# Nanobody edits against PurS

The target is the bacterial phosphoribosylformylglycinamidine synthase subunit PurS.

Target sequence: MKARVEVMLKAGVLDPQGEAVRAALGSLGFAGVNGVRQGKVIELDLAETDAASAEATVRQMCEKLLANTVIESYRISLS

Starting nanobody, numbered sequentially along the chain: EVQLVESGGGLVEAGGSLRLSCVASGLPFSLFSMAWFRQVPGQEREFVSHISSTGGRIYYADSVKGRFTISRDNAKNAMYLQMNELKPDDTAVYYCAATRFILNEVDHPERYQFWGQGTQVTVSS

Structure prediction before any mutation:
């Protein structure tokens, strides 16, 4: 089955890359951009076929590697 | 059209009990995680409880743990909140919320996709 993991910085966590993108967009003439926040999408192709087992395993992957849960949040979709 | 409809609110004396219901339509309920939030006017919504789509993962706010019990009946497209030993501090509008996503942080209202209109719970001293 497949898992889609979306990882974003938590609310209130500074995003220097997002700020750099905001500033660059302004320099390119795109007015009205008040903020930019970036994240990552990780798509996993899993051998597991049981949704409950897949959820438990992907949560552990996120906690151990895919996200820094001190400063990032994640959400998982299974398909 | 997705609709979440809460019911079961009312006026109750401190120490009493209430059972809230949330009935969902317009979504595949068994695929959705569900939560209860509550709000006092002029304050932000406060997390109460969360239940995963299968019921296998359940979370409670510390302030309600041991007194409130969340449950769901996927055959009836319904979620419930049994509230026991009610306190005046539990007085609020209680909202049903839903998300299709598996979340690591369940207590943030902005992470939920659909909301009910709320049911008033008033606990008198």
């Amino acid at each position: 089955m497949k898992a889609r993991v979306e990882v974003m910085l938590k609310a209130g966590v500074l995003d220097p890359q997002g700020e750099a993108v905001r500033a660059a967009l302004g320099s390119l003439g795109f007015a009205g951009v008040n903020g930019v926040r970036q994240g990552k999408v990780i798509e996993l192709d899993l051998a597991e076929t049981d949704a409950a087992s897949a959820e438990a395993t992907v949560r552990q992957m996120c906690e151990k590697l895919l996200a820094n849960t001190v400063i990032e949040s994640y959400r998982i979709s299974l398909s | 059209e997705v609709q979440l409809v809460e019911s079961g609110g009312g006026l109750v004396e401190a120490g009493g009990s209430l059972r809230l219901s949330c009935v969902a339509s317009g979504l595949p309920f068994s695929l959705f995680s569900m939560a209860w939030f509550r709000q006092v006017p002029g304050q932000e919504r406060e997390f109460v409880s969360h239940i995963s789509s299968t019921g296998g993962r359940i979370y409670y706010a510390d302030s309600v743990k041991g007194r409130f019990t969340i449950s769901r009946d996927n055959a009836k497209n319904a979620m419930y909140l049994q509230m026991n030993e009610l306190k005046p501090d539990d007085t609020a509008v209680y909202y049903c919320a839903a998300t299709r996503f598996i979340l690591n942080e369940v207590d943030h209202p902005e992470r939920y996709q659909f909301w009910g209109q709320g049911t008033q719970v008033t606990v008198s001293s």

All structures and binding outcomes here are computed predictions, and none comes from an assay.

## Phe101Leu + Leu103Tyr

What happens when these two residues of the binder's CDR3 loop change together?

The mutant is predicted to bind more weakly than the starting design. Originally, Phe101 rests against target Arg75, and the backbone of Leu103 hydrogen-bonds to target Arg59. The mutant has no reliable docked structure, so neither edit can be singled out.

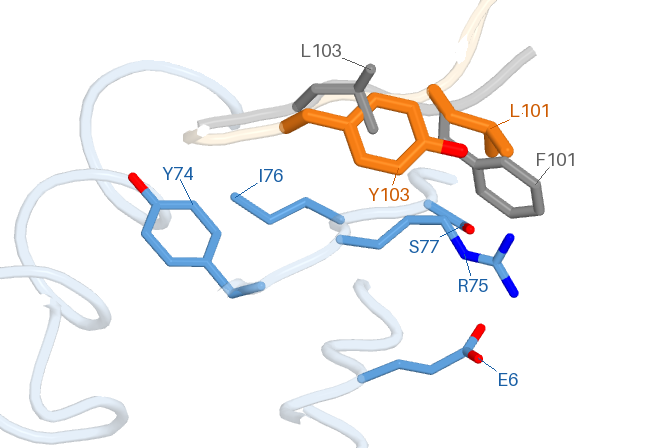
Phe101Leu + Leu103Tyr near target Tyr74, Arg75 and Ile76, with old side chains gray, new ones orange and target residues blue. These views use one predicted model apiece and draw its polar contacts as dashes; some don't hold up in repeat predictions, and the text doesn't count them.

## Ile58Thr + Arg111Tyr

How does a CDR2 threonine fare alongside a CDR3 tyrosine?

Predicted affinity is about the same, and the starting design remains the current lead. Position 58 makes no lasting contact either way. Arg111 hydrogen-bonds to the backbone of target Tyr74, whereas Tyr111 only grazes target Ser73 and Arg75. Binder Ile102 gains contact with target Arg59, but salt bridges from binder Arg57 to target Glu55 and binder Glu105 to target Lys10 disappear. These changes may offset one another.

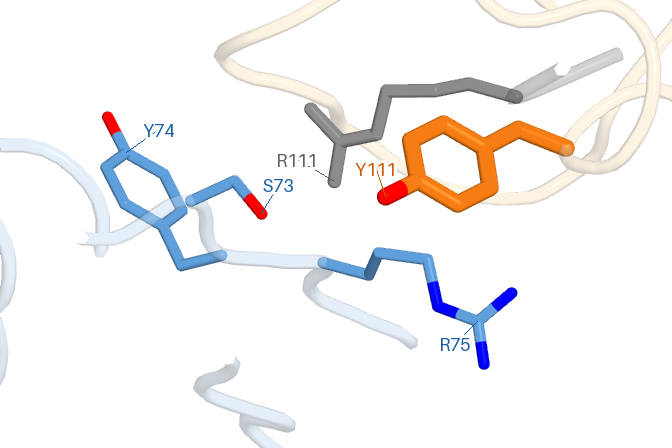
Arg111Tyr beside target Ser73, Tyr74 and Arg75.

## Glu105Tyr

What does an aromatic ring do in place of this CDR3 acid?

It is predicted to diminish binding. Glu105 lies against target Ser73 and forms a salt bridge with Lys10, in a target loop. The mutant cannot be placed with confidence. Since the previous mutant loses that bridge at no net cost, the ring's bulk may matter as well as the missing charge.

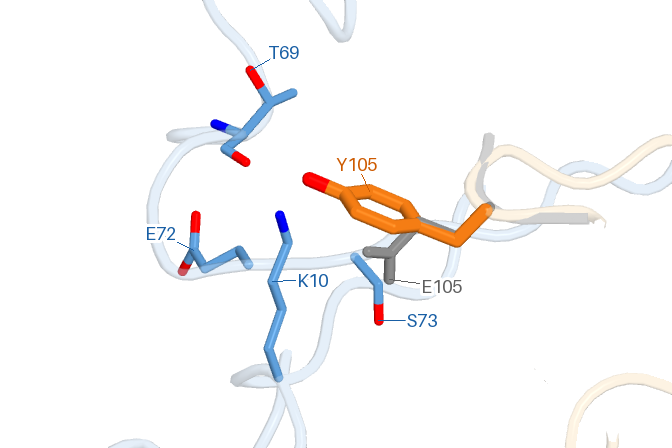
Glu105Tyr overlaid on the earlier pose, near target Lys10 and Ser73.

## Ile102Val

Does one methyl group matter here in CDR3?

Predicted affinity is lower with valine. Ile102 pairs its backbone with target Ile76 and nestles against that residue, Leu78 on the same strand, and Glu55 on a helix. The mutant's pose is uncertain, but the shorter side chain probably underfills this largely hydrophobic spot.

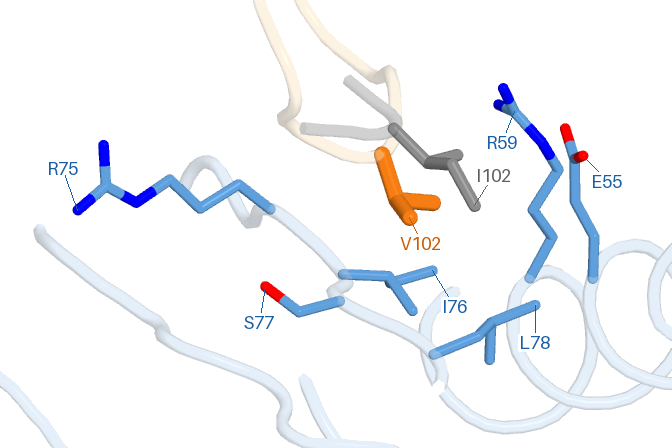
Ile102Val overlaid on the earlier pose, among target Glu55, Ile76 and Leu78.

## Asn104Ser + Arg111Glu

What follows from shortening one CDR3 side chain and reversing another's charge?

The pair is predicted to boost binding, and the mutant becomes the current lead. Asn104 touches target Ser73 and Tyr74 and hydrogen-bonds to the latter's backbone. Ser104 keeps the Tyr74 contacts and adds a backbone-to-backbone bond, as between β-strands. Position 111 trades its bond to target Tyr74 for a salt bridge with target Arg75. Either edit, or both, could explain the gain.

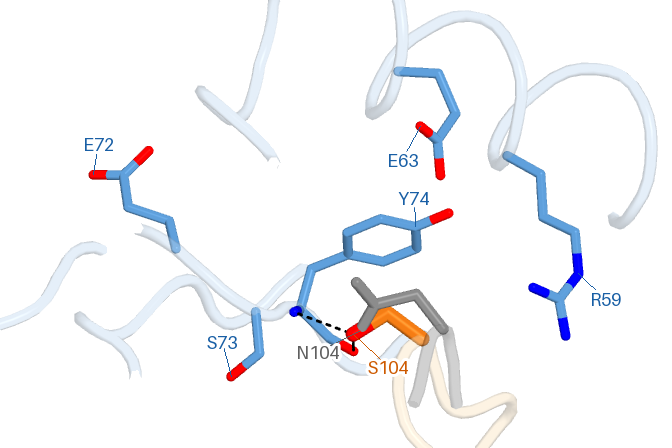
Asn104Ser beside target Ser73 and Tyr74.

## Leu31Arg + Gly56Val

How does the current lead respond to arginine in CDR1 and valine in CDR2?

This mutant is predicted to bind more tightly and takes over as the current lead. Neither residue at position 31 holds a steady contact, nor does Gly56. Val56, however, settles against Ala52 on the target helix, as does binder Thr54. Covering that small nonpolar patch plausibly helps, although the valine is never tested alone.

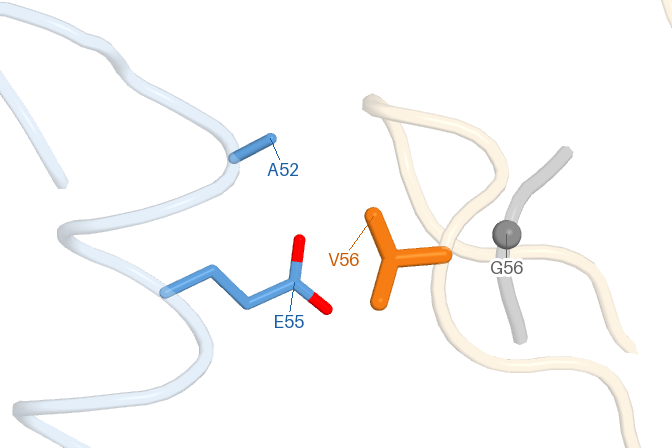
Gly56Val near target Ala52 and Glu55.

## Phe101Arg

What if the binder places an arginine against target Arg75?

Predicted binding is essentially unchanged, so the current lead stays. Like phenylalanine, Arg101 lies against Arg75. It adds a salt bridge to target Glu6 but brings two positive charges close, and attraction and repulsion may cancel. Binder Thr54 also loses contact with target Ala52.

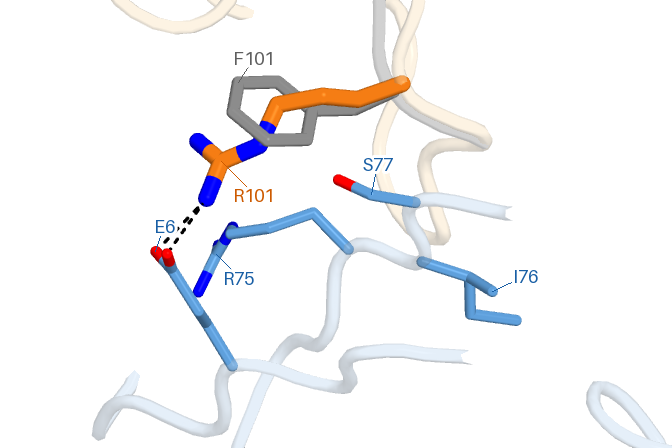
Phe101Arg near target Glu6 and Arg75.

## Phe101Glu + Glu111Ala

What comes of moving the binder's acid from position 111 to 101?

Predicted affinity is lower. Glu101 keeps contact with target Arg75, forms a salt bridge with it and hydrogen-bonds to target Ser77. Ala111 gives up its own bridge and scarcely reaches Arg75, while binder Thr54 leaves target Ala52. The new polar contacts seem not to repay the combined losses.

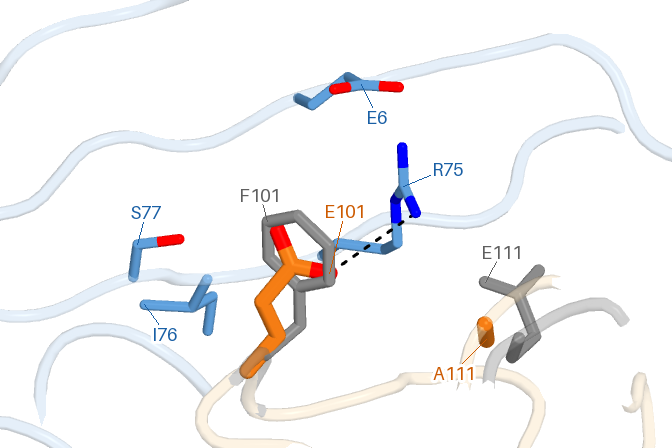
Phe101Glu + Glu111Ala near target Glu6, Arg75 and Ser77.

## Leu103Phe

How does a ring compare with leucine at this CDR3 position?

The mutant is predicted to bind far more weakly, and no dependable pose emerges. Leu103 bonds to target Arg59 through its backbone, so its side chain may matter by shaping the loop. The earlier Tyr103 mutant also fares worse, consistent with a poor fit for rings.

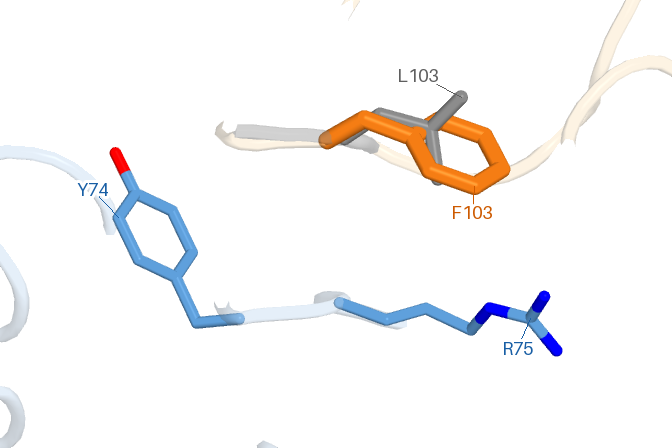
Leu103Phe near target Tyr74 and Arg75.

## Thr54Ser + Phe101Ser

What is the effect of a serine in each of CDR2 and CDR3?

Together they are predicted to diminish binding. Thr54 touches target Ala51 and Ala52 and hydrogen-bonds to target Glu55, while Ser54 keeps no stable contact despite its hydroxyl. Ser101 still meets target Arg75, though with a much smaller side chain. Reduced packing at either site could be responsible.

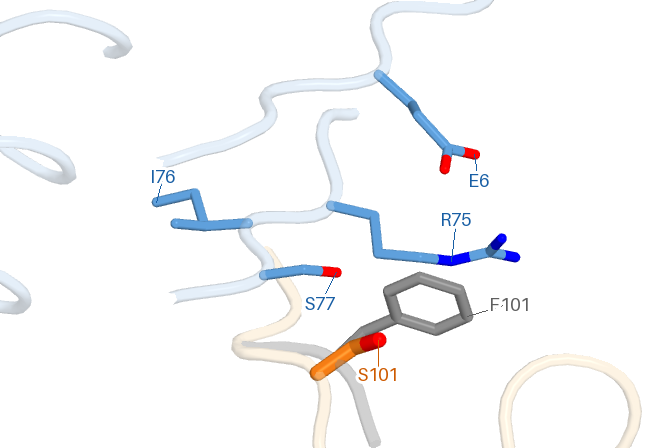
Phe101Ser near target Arg75 and Ser77.

## Arg57Gln + Ser104Gly

What happens when CDR2 sheds a charge and CDR3 sheds a side chain?

Predicted affinity is far lower, with no trustworthy pose. In the current lead, Arg57 presses against the like-charged target Arg59, and Ser104 hydrogen-bonds to the backbone of target Tyr74. Glutamine should ease the repulsion, but glycine may loosen the strand pairing. Their effects cannot be separated here.

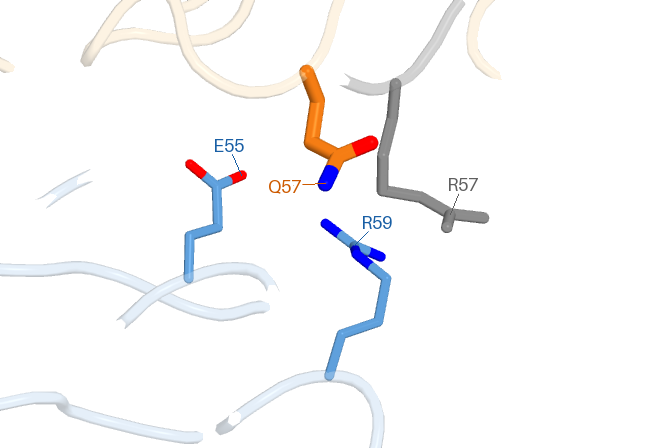
Arg57Gln near target Glu55 and Arg59.

## Arg100Leu + Glu111Trp

How do two hydrophobic residues serve in place of CDR3 charges?

They are predicted to diminish binding. Position 100 only brushes target Ile76 before and after. Trp111 leans on target Arg75 but cannot form the glutamate's salt bridge, and binder Thr54 loses target Ala52. The missing bridge is a plausible cause, though the leucine may contribute.

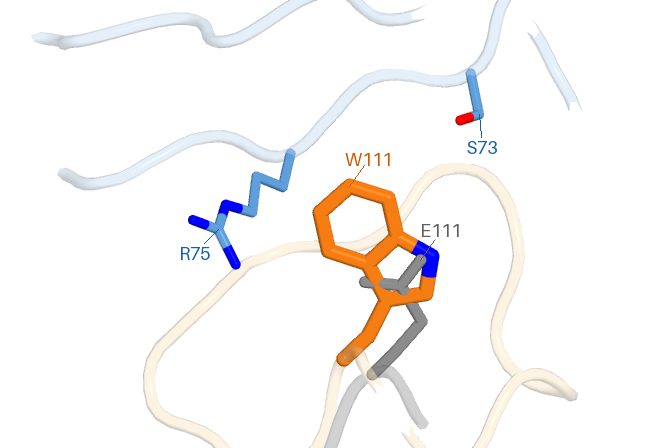
Glu111Trp beside target Ser73 and Arg75.

## Glu111Asp

Does the length of this binder acid matter?

Predicted affinity holds about level, and the current lead is kept. Asp111 retains the salt bridge to target Arg75, although binder Thr54 loses contact with target Ala52. Charge appears to count for more than reach here.

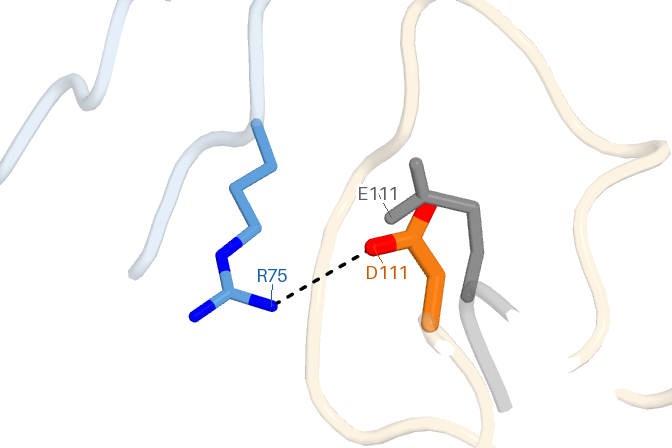
Glu111Asp beside target Arg75.

## Leu103Met

What about a flexible hydrophobic side chain at binder position 103?

Methionine is predicted to diminish binding. Met103 touches target Arg75, but the backbone hydrogen bond to target Arg59 is gone. Taken with the aromatic mutants, this suggests that leucine's branched shape helps position the loop.

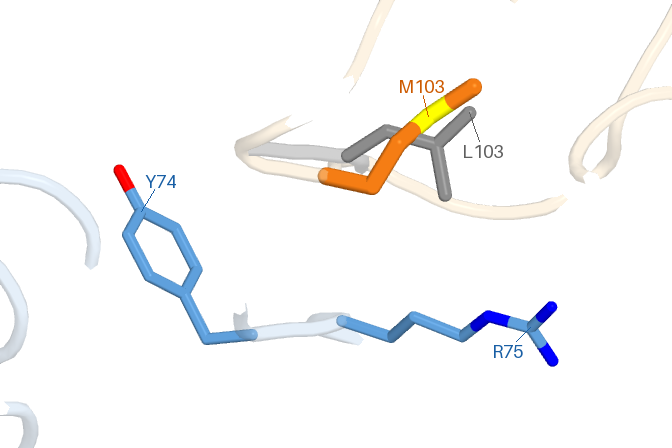
Leu103Met near target Tyr74 and Arg75.

## Ser104Pro

What does a rigid residue do where CDR3 meets the target strand?

The mutant is predicted to bind much more weakly and has no convincing pose. Ser104 hydrogen-bonds to the backbone of target Tyr74. Proline has neither a hydroxyl nor a backbone NH, and its ring restricts the chain, so it probably disrupts that pairing.

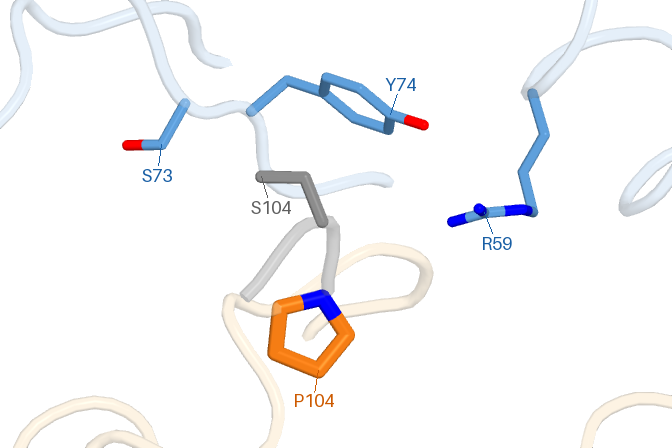
Ser104Pro overlaid on the earlier pose, near target Ser73 and Tyr74.

## Phe101Leu + Ser104Gly

How do these two CDR3 edits behave in combination?

Predicted affinity is far lower, and the docking is again unreliable. The edits remove the ring that meets target Arg75 and the serine that bonds to target Tyr74. Both Gly104 mutants fare very poorly, which casts suspicion on the glycine, but Leu101 also appears only in weakened pairs.

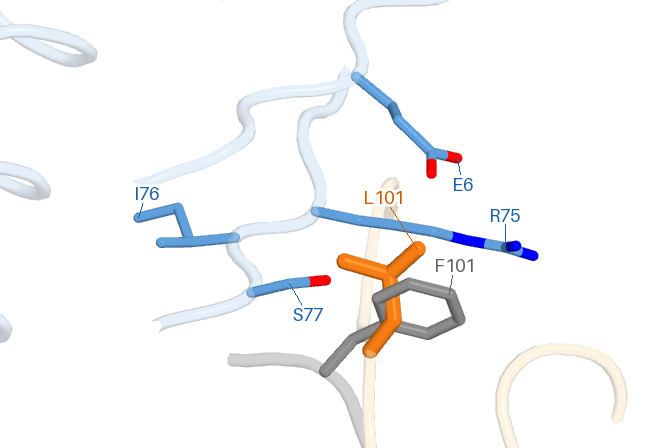
Phe101Leu overlaid on the earlier pose, near target Arg75 and Ile76.

## Arg57Gly

What if this CDR2 side chain is removed altogether?

The edit is predicted to boost binding greatly, making this mutant the current lead. Arg57 crowds target Arg59 with a like charge, whereas Gly57 hydrogen-bonds through its backbone to target Glu55. Binder Ile102 loses its contact with Arg59. Relief of repulsion and a closer fit to the helix probably both help. Glutamine also removes the charge, but its pairing with Gly104 leaves its own effect unknown.

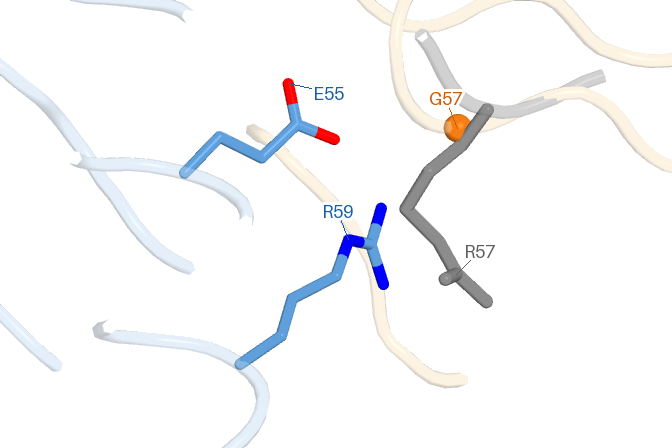
Arg57Gly beside target Glu55 and Arg59.

## The resulting design

The best design carries Leu31Arg + Gly56Val + Arg57Gly + Asn104Ser + Arg111Glu. It is predicted to bind far more tightly than the starting nanobody, with a confidently modelled interface.

Final sequence: EVQLVESGGGLVEAGGSLRLSCVASGLPFSRFSMAWFRQVPGQEREFVSHISSTGVGIYYADSVKGRFTISRDNAKNAMYLQMNELKPDDTAVYYCAATRFILSEVDHPEEYQFWGQGTQVTVSS

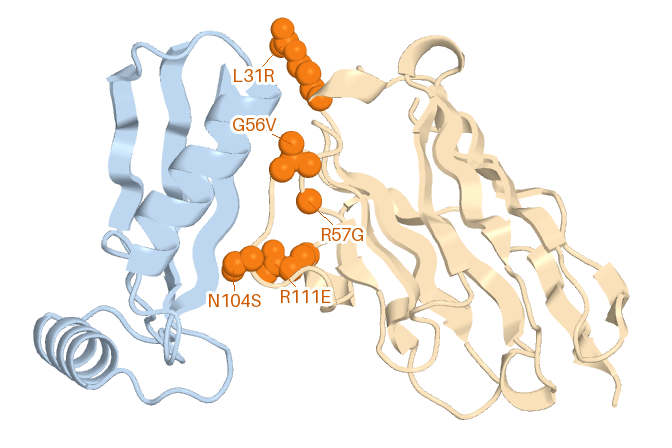
The final complex, with the target pale blue, the binder pale orange and side chains that differ from the start as orange spheres.

## What PurS asks of a binder

Along the target strand from Ser73 to Leu78, the predictions favor a CDR3 that pairs backbones through Ile102 and Ser104, with isoleucine reaching toward target Leu78. Leu103 between them bonds to target Arg59, and Glu105 rests by target Lys10. Beside target Arg75, they favor phenylalanine or arginine at binder position 101 and either acid at 111.

On the target helix, they favor a compact CDR2. Binder Thr54 and Val56 cover target Ala52, while binder Ser52, Thr54 and the Gly57 backbone hydrogen-bond to target Glu55. Binder Tyr59 bonds to target Arg59.

The predictions argue against arginine at binder position 57, valine at 102, rings or methionine at 103, proline at 104 and tyrosine at 105. On the less direct evidence of paired edits, they also discourage serine at 54, glycine at 104 and giving up the acid at 111.